# Mutating a minibinder against a Chloroflexota DUF892 family protein

The target, a DUF892 family protein from a Chloroflexota bacterium: MGTKTDASKLIRDLGRVLPLLARDAMAAAMAAGTLPGPEGVAMAPQLRAVAAEETRDVESVAARIASLGGSPSLGLEALEAPRTRRASLKWLAKMQRESIDALVEAIPADADDAEGEATEHLLEHLISRKRDTVEILERAGR

The starting binder, 66 residues in three helices: MKKIEADEDEIKEAADIYKFFVKSSDNGDDSSDNSDELADKLIEILKFLTSLDSEDWKILEKLLKS

The two are predicted to dock like this:
């Protein structure tokens, strides 16, 4: 007999993740607008695309929480962008890595119902895109 | 080509909304009745901030420091 999805735990884990995703989207938008130097300005369109993608991730996770019967946690971490391009890119990559860890922890273990499968697919999709984003940021930050 | 410059009132409103969400992180998960409206507002502000150019971001950063 498979394990039924624990909605209370999943709501709690997704609620922890949601502020991190919003923080990531905000930080990417901030970096797109403030990254110094011609190399930083050249990255602005890509960073705006990341911010737009991650804003949609916020929508998807908030909707998942609501579908589970929970309420989204909507606090934001206060952000201060670093002063240099290299530091800003490392700062963004670090946040992405933290969010990936939180997303992995939120994946429902051994659930074999539709709700657990749908949540797992969403989280895996976000993890994959964030890993691609980390590679871009770390390569640019070298 | 769409204009991306925001007027100062829009930027001030965005700063106020951002500060609200930062302040809300201290309260935990106690709000439930209007959370869909707050989620929509957060998403709206994220979209707005994504559209700002560098001069508007300089204005916003100053407001956030106050």
């Amino acid at each position: 007999m498979g394990t039924k999805t624990d909605a209370s735990k999943l709501i709690r884990d997704l609620g922890r993740v949601l502020p991190l995703l919003a923080r990531d989207a905000m930080a990417a938008a901030m970096a797109a607008g403030t990254l110094p130097g011609p190399e930083g300005v050249a990255m602005a369109p890509q960073l705006r695309a990341v911010a737009a993608e991650e804003t949609r991730d916020v929508e998807s996770v908030a909707a998942r929480i609501a579908s589970l019967g929970g309420s989204p946690s909507l606090g934001l971490e206060a952000l201060e962008a670093p002063r240099t391009r290299r530091a800003s890119l490392k700062w963004l990559a670090k946040m992405q890595r933290e969010s990936i860890d939180a997303l992995v922890e939120a994946i429902p273990a051994d659930a074999d119902d539709a709700e657990g499968e749908a949540t797992e697919h969403l989280l895996e999709h976000l993890i994959s895109r964030k890993r691609d984003t980390v590679e871009i940021l770390e390569r640019a930050g070298r | 080509m769409k204009k991306i410059e925001a007027d100062e009132d829009e930027i001030k409103e965005a700063a106020d909304i951002y500060k609200f969400f930062v302040k809300s992180s201290d309260n935990g998960d106690d709000s439930s009745d209007n959370s869909d409206e707050l989620a929509d507002k957060l998403i709206e502000i994220l979209k707005f901030l994504t559209s700002l150019d560098s001069e508007d971001w300089k204005i916003l950063e100053k407001l956030l420091k106050s």

The site is largely nonpolar. The binder's first helix lies against target Met26 and a loop carrying Leu74 and Leu76. Its second helix reaches across to target Thr55, Val58 and Glu59, and its third lays Trp57 on target Ala29, Met30, Gly33 and Thr34.

All structures and binding changes here come from computation, with nothing measured. Each round mutates the baseline, the best binder so far.

## Round 1

Q: Does Ser35Lys/Asp36His strengthen the binder's predicted hold on the target?

A: Yes, greatly, and this becomes the baseline. Ser35 only grazed the target and Asp36 had no steady contact. Now Lys35 packs on target Ser71 and Pro72, while His36 rests on target Ala66 and Pro72 and hydrogen-bonds to the Gly70 backbone. Covering this loop apparently outweighs losses elsewhere, including Lys47's salt bridge to target Glu59.

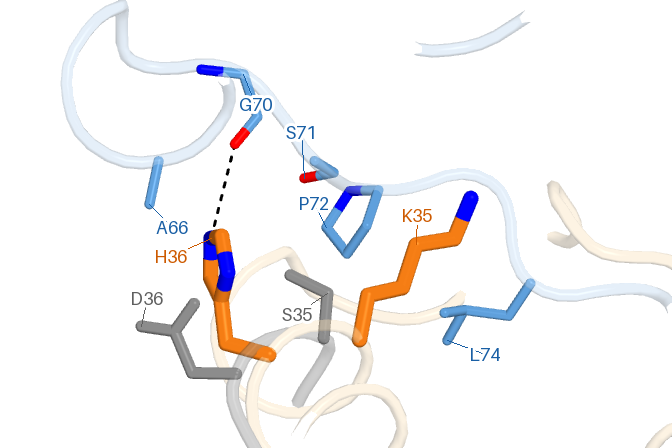
Ser35Lys/Asp36His near target Ala66, Gly70, Ser71 and Pro72, with old side chains gray, new ones orange and target residues blue. Here and below, any dashes link polar atoms that lie close in one sampled model; some don't hold up in repeat predictions, and the text doesn't count them.

## Round 2

Q: Does computed binding rise after Leu42Phe/Lys47Arg?

A: No, it falls sharply, so the baseline stays. Phe42 packs on target Ala22, Leu74 and Leu76, which leucine only brushed, and Arg47 trades contact with target Thr55 for a salt bridge to Glu59. However, Tyr18 loses its hydrogen bond to the target's Leu79 backbone, and Lys35 and Leu38 lose packing on the loop. The local gains may come at the expense of overall fit.

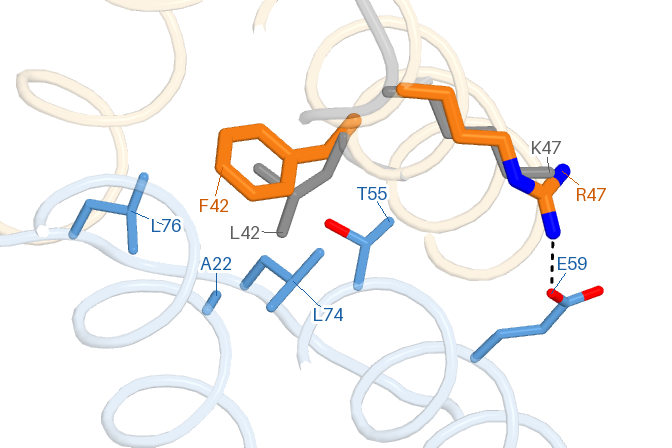
Leu42Phe/Lys47Arg beside target Ala22, Glu59, Leu74 and Leu76.

## Round 3

Q: Does Phe21His/Lys35Arg/Leu46Arg hurt predicted binding?

A: Yes, badly, and the variant is dropped. It cannot be placed reliably on the target. In the baseline, Phe21 covers target Leu74 and Leu76, and Leu46 nestles among target Ala22, Ala25, Met26, Thr55 and Val58. Burying arginine's charge there is a plausible cause, though the three mutations are not separated.

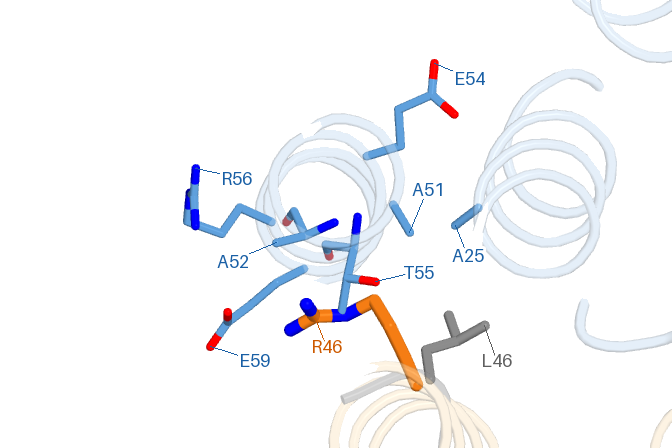
Leu46Arg laid onto the baseline's pose, near target Ala25, Thr55 and Glu59.

## Round 4

Q: Val22Ile/Lys47Arg/Thr50Ile would impair recognition of the target. True?

A: Not true; recognition is predicted to improve, and all three carry forward. Thr50 touched only target Ala51, whereas Ile50 packs on Arg48, Ala51 and Ala52 and hydrogen-bonds to Arg48 through its backbone. Arg47 pairs with target Glu59 while keeping Thr55, and Ile22 stays on target Ala78. Wider nonpolar cover and the charge pair may both contribute.

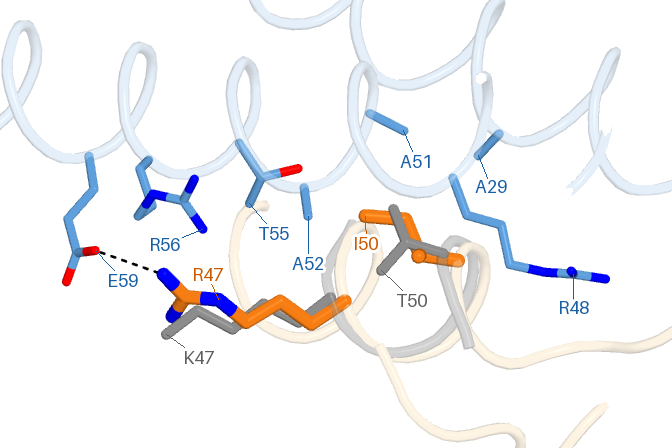
Thr50Ile and Lys47Arg facing target Arg48, Ala51, Ala52, Thr55 and Glu59.

## Round 5

Q: Does Phe21Met/Ile22Leu/Ile50Gly strengthen modelled binding?

A: No, it gets much weaker, and the baseline stands. No dependable bound arrangement emerges. Glycine removes the side chain covering target Arg48, Ala51 and Ala52 and tends to loosen helices, but the two changes facing the target's Leu74–Ala78 stretch could also matter.

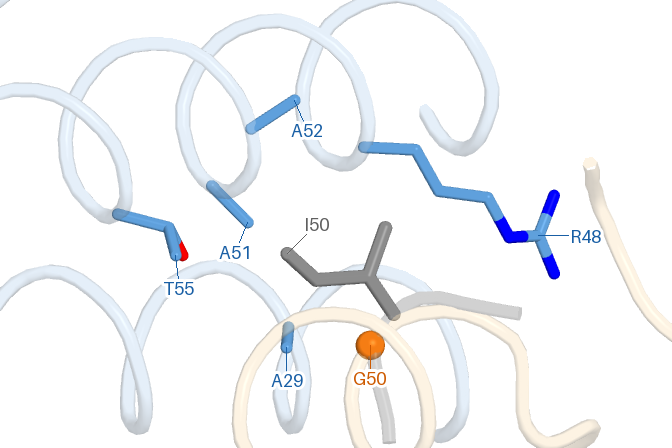
Ile50Gly opposite target Arg48, Ala51 and Ala52.

## Round 6

Q: Does predicted binding rise after Asp26Asn/Ser32Gly/Ala39Val/Ile50Glu?

A: No, it falls, and none is kept. Asn26 loses the backbone hydrogen bond to target Ser73, and Gly32 no longer grazes Ser71. Val39 extends from target Pro72 to Ala62 and Leu74. Glu50 gains a hydrogen bond to target Thr55 but stops packing on Arg48, and its charge probably suits the neighboring alanines poorly.

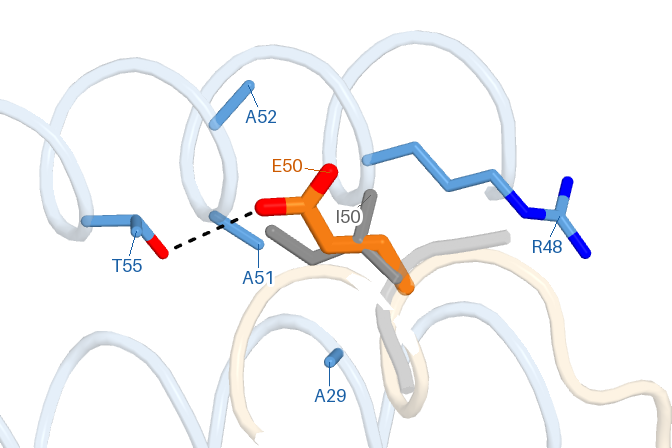
Ile50Glu near target Arg48, Ala51, Ala52 and Thr55.

## Round 7

Q: Does Asn27Tyr/Gly28Thr/Leu42Ile hurt computed binding?

A: Yes, severely, so the baseline is unchanged. Ile42 packs on target Leu74 and Leu76, but Tyr27 and Thr28 make little contact, and Phe21 loses its backbone hydrogen bond to target Leu76. Replacing a flexible loop glycine may shift the first helix.

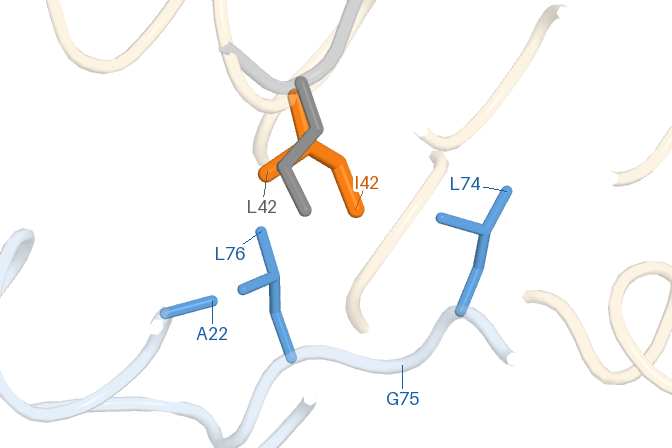
Leu42Ile beside target Ala22, Leu74 and Leu76.

## Round 8

Q: Met1Lys/Phe21Tyr/Ile22Leu/Ser31Ala would impair recognition. True?

A: True; the predicted loss is large, and the set is discarded. Lys1 gives up methionine's packing on target Ala52, and Ala31 loses a faint touch on Ser71. Tyr21 still covers target Leu74 and Leu76 but lacks the backbone hydrogen bond, while Leu22 spreads from target Ala78 onto Leu76 and Glu77. These contacts only partly explain so large a drop.

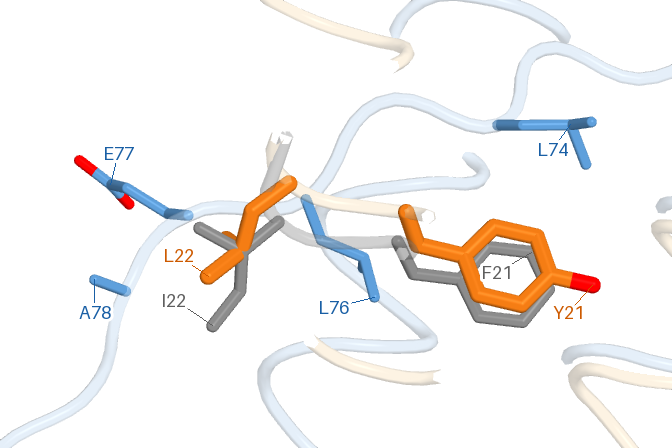
Phe21Tyr/Ile22Leu along target Leu74, Leu76, Glu77 and Ala78.

## Round 9

Q: Does Lys3Ile/Phe21Ile/Ala39Val/Ile43Leu strengthen the predicted hold?

A: Yes, and this is the new baseline. Ile3 finds target Arg48, where lysine had no steady contact. Val39 adds target Ala62 and Leu74, and Leu43 extends from target Glu59 to Thr55 and Val58. Ile21 only skims the loop leucines, but Ser25 now hydrogen-bonds to the target's Leu76 backbone, perhaps replacing the bond Phe21 made. Better nonpolar filling is a likely explanation for the group's gain.

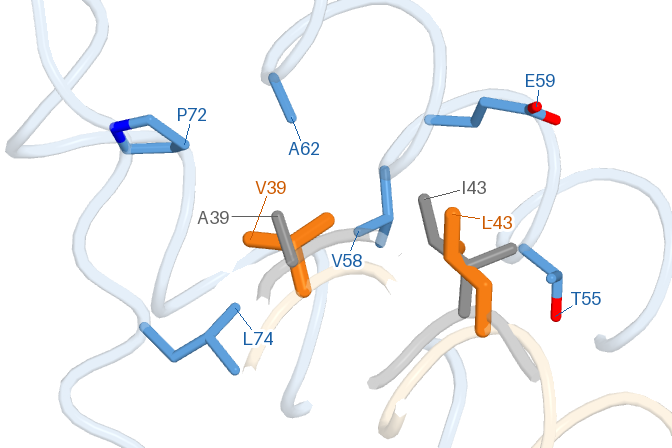
Ala39Val/Ile43Leu against target Thr55, Val58, Glu59, Ala62, Pro72 and Leu74.

## Round 10

Q: Does modelled binding rise after Met1Leu/Leu42Phe?

A: Yes, it rises, and both join the baseline. Leu1 keeps methionine's contacts with target Arg48 and Ala49. Phe42 retains target Ala22 and Leu74 and adds Val58 and Leu76, bridging helices and loop. The same mutation was part of round 2's loss, so its value may depend on its neighbors, of which 21, 39 and 43 have since changed.

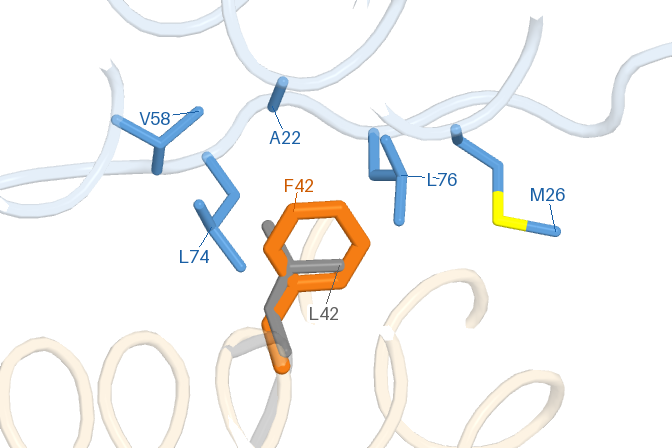
Leu42Phe among target Ala22, Met26, Val58, Leu74 and Leu76.

## Round 11

Q: Does Ile3Val/Ile22Val/Ser54Gln hurt binding?

A: No, predicted binding is essentially unchanged, and the baseline stays. Val3 still meets target Arg48, while Val22 keeps target Leu76 and Glu77 but loses Ala78. Gln54 packs on target Gly33 and hydrogen-bonds to the Leu35 backbone. Small gains and losses may cancel.

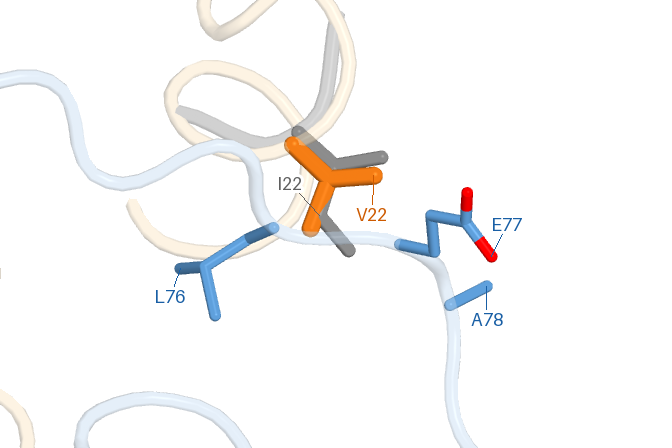
Ile22Val beside target Leu76, Glu77 and Ala78.

## Round 12

Q: Ile22Arg/His36Tyr/Phe42Leu/Ile-derived position 43 changing as Leu43Tyr would impair recognition. True?

A: True; computed recognition suffers greatly, and nothing carries forward. Arg22 hydrogen-bonds to the target's Leu76 backbone, and Tyr36 to those of Ala66 and Gly70. But Leu42 loses target Ala22 and Val58, Tyr43 also loses Val58, and Ser25's bond shifts from target Leu76 to Leu74. Extra hydrogen bonds at the rim apparently cannot make up for poorer central packing.

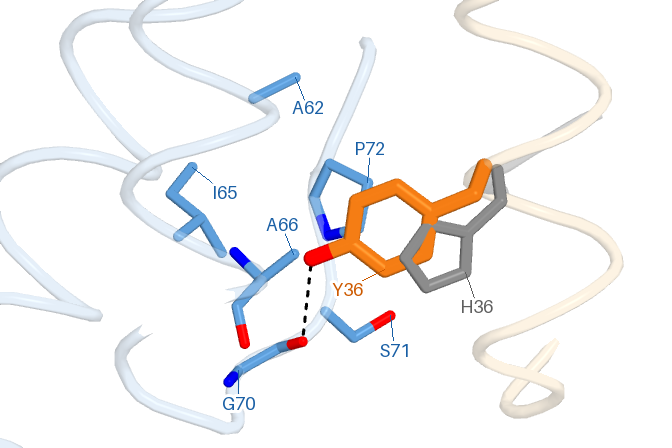
His36Tyr near target Ala66, Gly70, Ser71 and Pro72.

## Round 13

Q: Does His36Asp/Leu38Asp/Ile50Leu strengthen predicted binding?

A: No, it gets weaker, and the baseline holds. Asp36 loses histidine's packing on target Ala66 and Pro72, and Lys35 also lets go of the loop, undoing round 1's contacts. Asp38 puts a charge near target Leu74. Leu50 adds target Ala29 but loses the backbone hydrogen bond to Arg48. The aspartates are likely, though unisolated, causes.

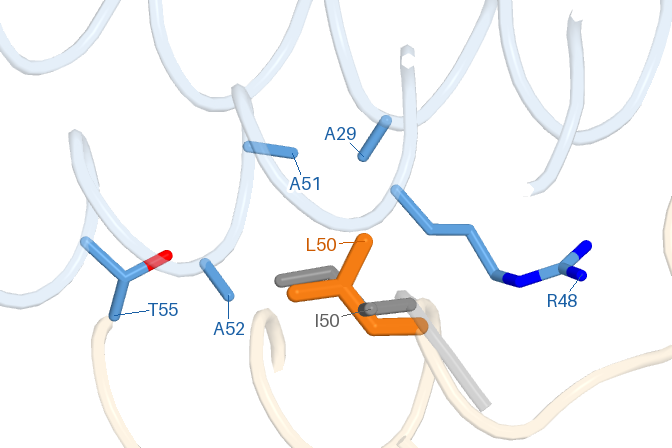
Ile50Leu among target Ala29, Arg48, Ala51 and Ala52.

## Round 14

Q: Does computed binding rise after Ser32Asp/Glu61Leu?

A: No, it stays flat, and neither is adopted. Asp32 turns a glancing contact with target Ser71 into a hydrogen bond, but Lys35 slips off target Pro72 and Leu61 largely loses glutamate's packing on target Thr34. Exposed hydrogen bonds often gain little because water competes for them.

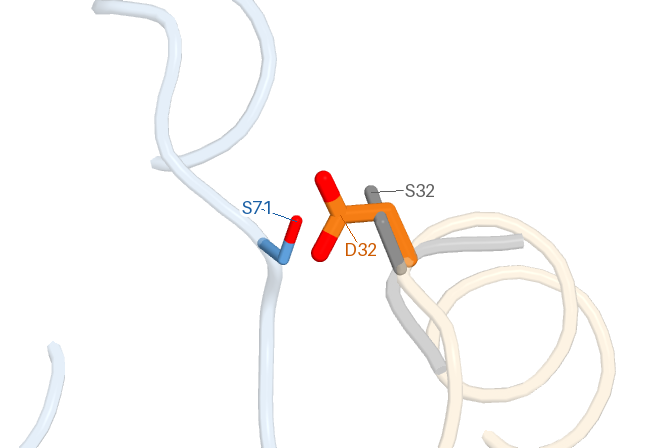
Ser32Asp next to target Ser71.

## Round 15

Q: Does Tyr18Gly/Leu49Thr hurt predicted binding?

A: Yes, heavily, and the pair is rejected. The complex can no longer be modelled with confidence. Tyr18 and Leu49 both packed on target Met26, with Tyr18 also covering Leu76. Shrinking both probably strips the cover from this central nonpolar patch.

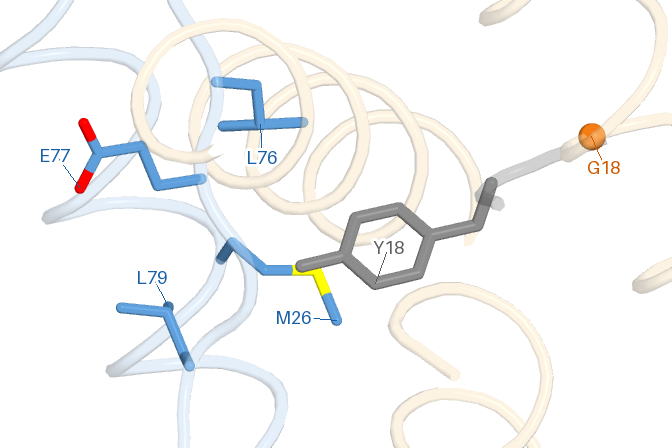
Tyr18Gly laid onto the baseline's pose, near target Met26, Leu76 and Leu79.

## Round 16

Q: Asp30Glu/Ser32Asp would impair recognition. True?

A: Not true; predicted recognition stays steady, and so does the baseline. The longer Glu30 just reaches target Ser73. Asp32 again hydrogen-bonds to target Ser71 while Lys35 again leaves Pro72, suggesting an even trade.

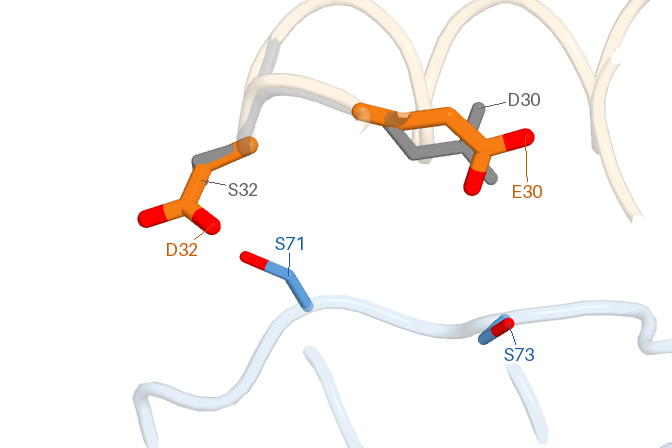
Asp30Glu/Ser32Asp near target Ser71 and Ser73.

## Round 17

Q: Does Val39Tyr/Leu52Trp strengthen the modelled hold?

A: No, it weakens greatly, and both are dropped. Tyr39 keeps target Ala62 but loses Pro72 and Leu74, and neighboring Lys35 and His36 lose packing too. Trp52 merely retains leucine's backbone hydrogen bond to target Arg48. Tyrosine may be too bulky for the space valine fills.

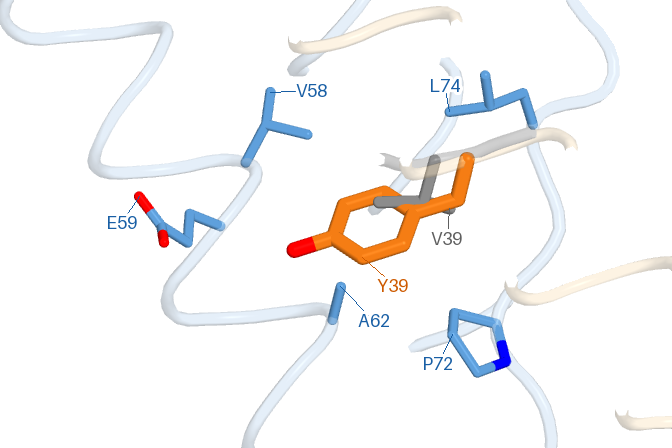
Val39Tyr near target Ala62, Pro72 and Leu74.

## Round 18

Q: Does predicted binding rise after His36Leu/Glu61Leu?

A: No, it stays about level, and the baseline remains. Leu36 keeps target Pro72 but loses Ala66, and Leu61 again only brushes target Thr34. Covering the proline may matter more than having histidine in particular.

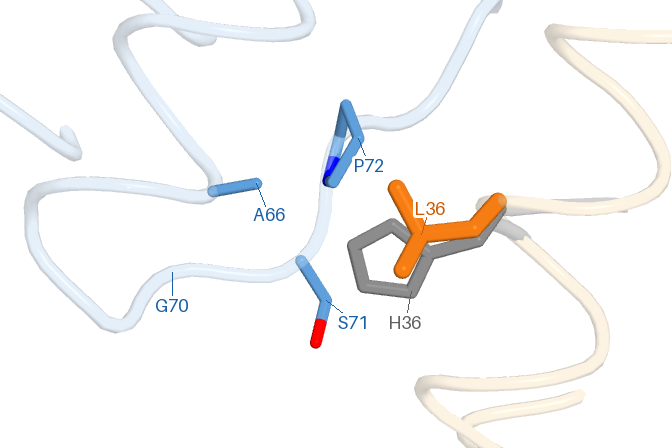
His36Leu beside target Ala66, Gly70, Ser71 and Pro72.

## What this target wants from a binder

The best design comes from round 10 and carries the mutations of rounds 1, 4, 9 and 10. It has a confidently modelled interface and is predicted to bind far better than the start.

Its sequence: LKIIEADEDEIKEAADIYKFIIKSSDNGDDSSDNKHELVDKFLEILRFLISLDSEDWKILEKLLKS

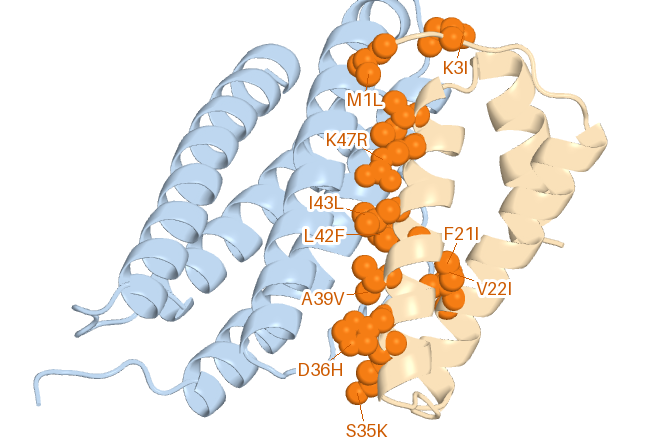
The final complex, with the target pale blue, the binder pale orange and side chains that differ from the start as orange spheres.

Mutations always came in groups, so preferences at single positions are inferences. The predictions favor a continuous nonpolar center: Tyr18, Leu46 and Leu49 around target Met26, with Leu43 on target Val58 and, given suitable neighbors, Phe42 between target Val58, Leu74 and Leu76. Trp57, never varied, covers the patch at target Ala29 and Met30.

Along the target's loop, they favor compact Val39 and Lys35 with histidine or leucine at 36 over Pro72, plus Ile22 and Ser25's hydrogen bond at Leu76. Around target Arg48, they favor aliphatic side chains at binder positions 1, 3 and 50, while Arg47 complements target Glu59.

The predictions argue against charges at 38, 46 or 50, aspartate at 36, glycine at 18 or 50, and a bulky ring at 39. Extra hydrogen bonds at the rim offer little expected gain, especially when packing is lost to make them.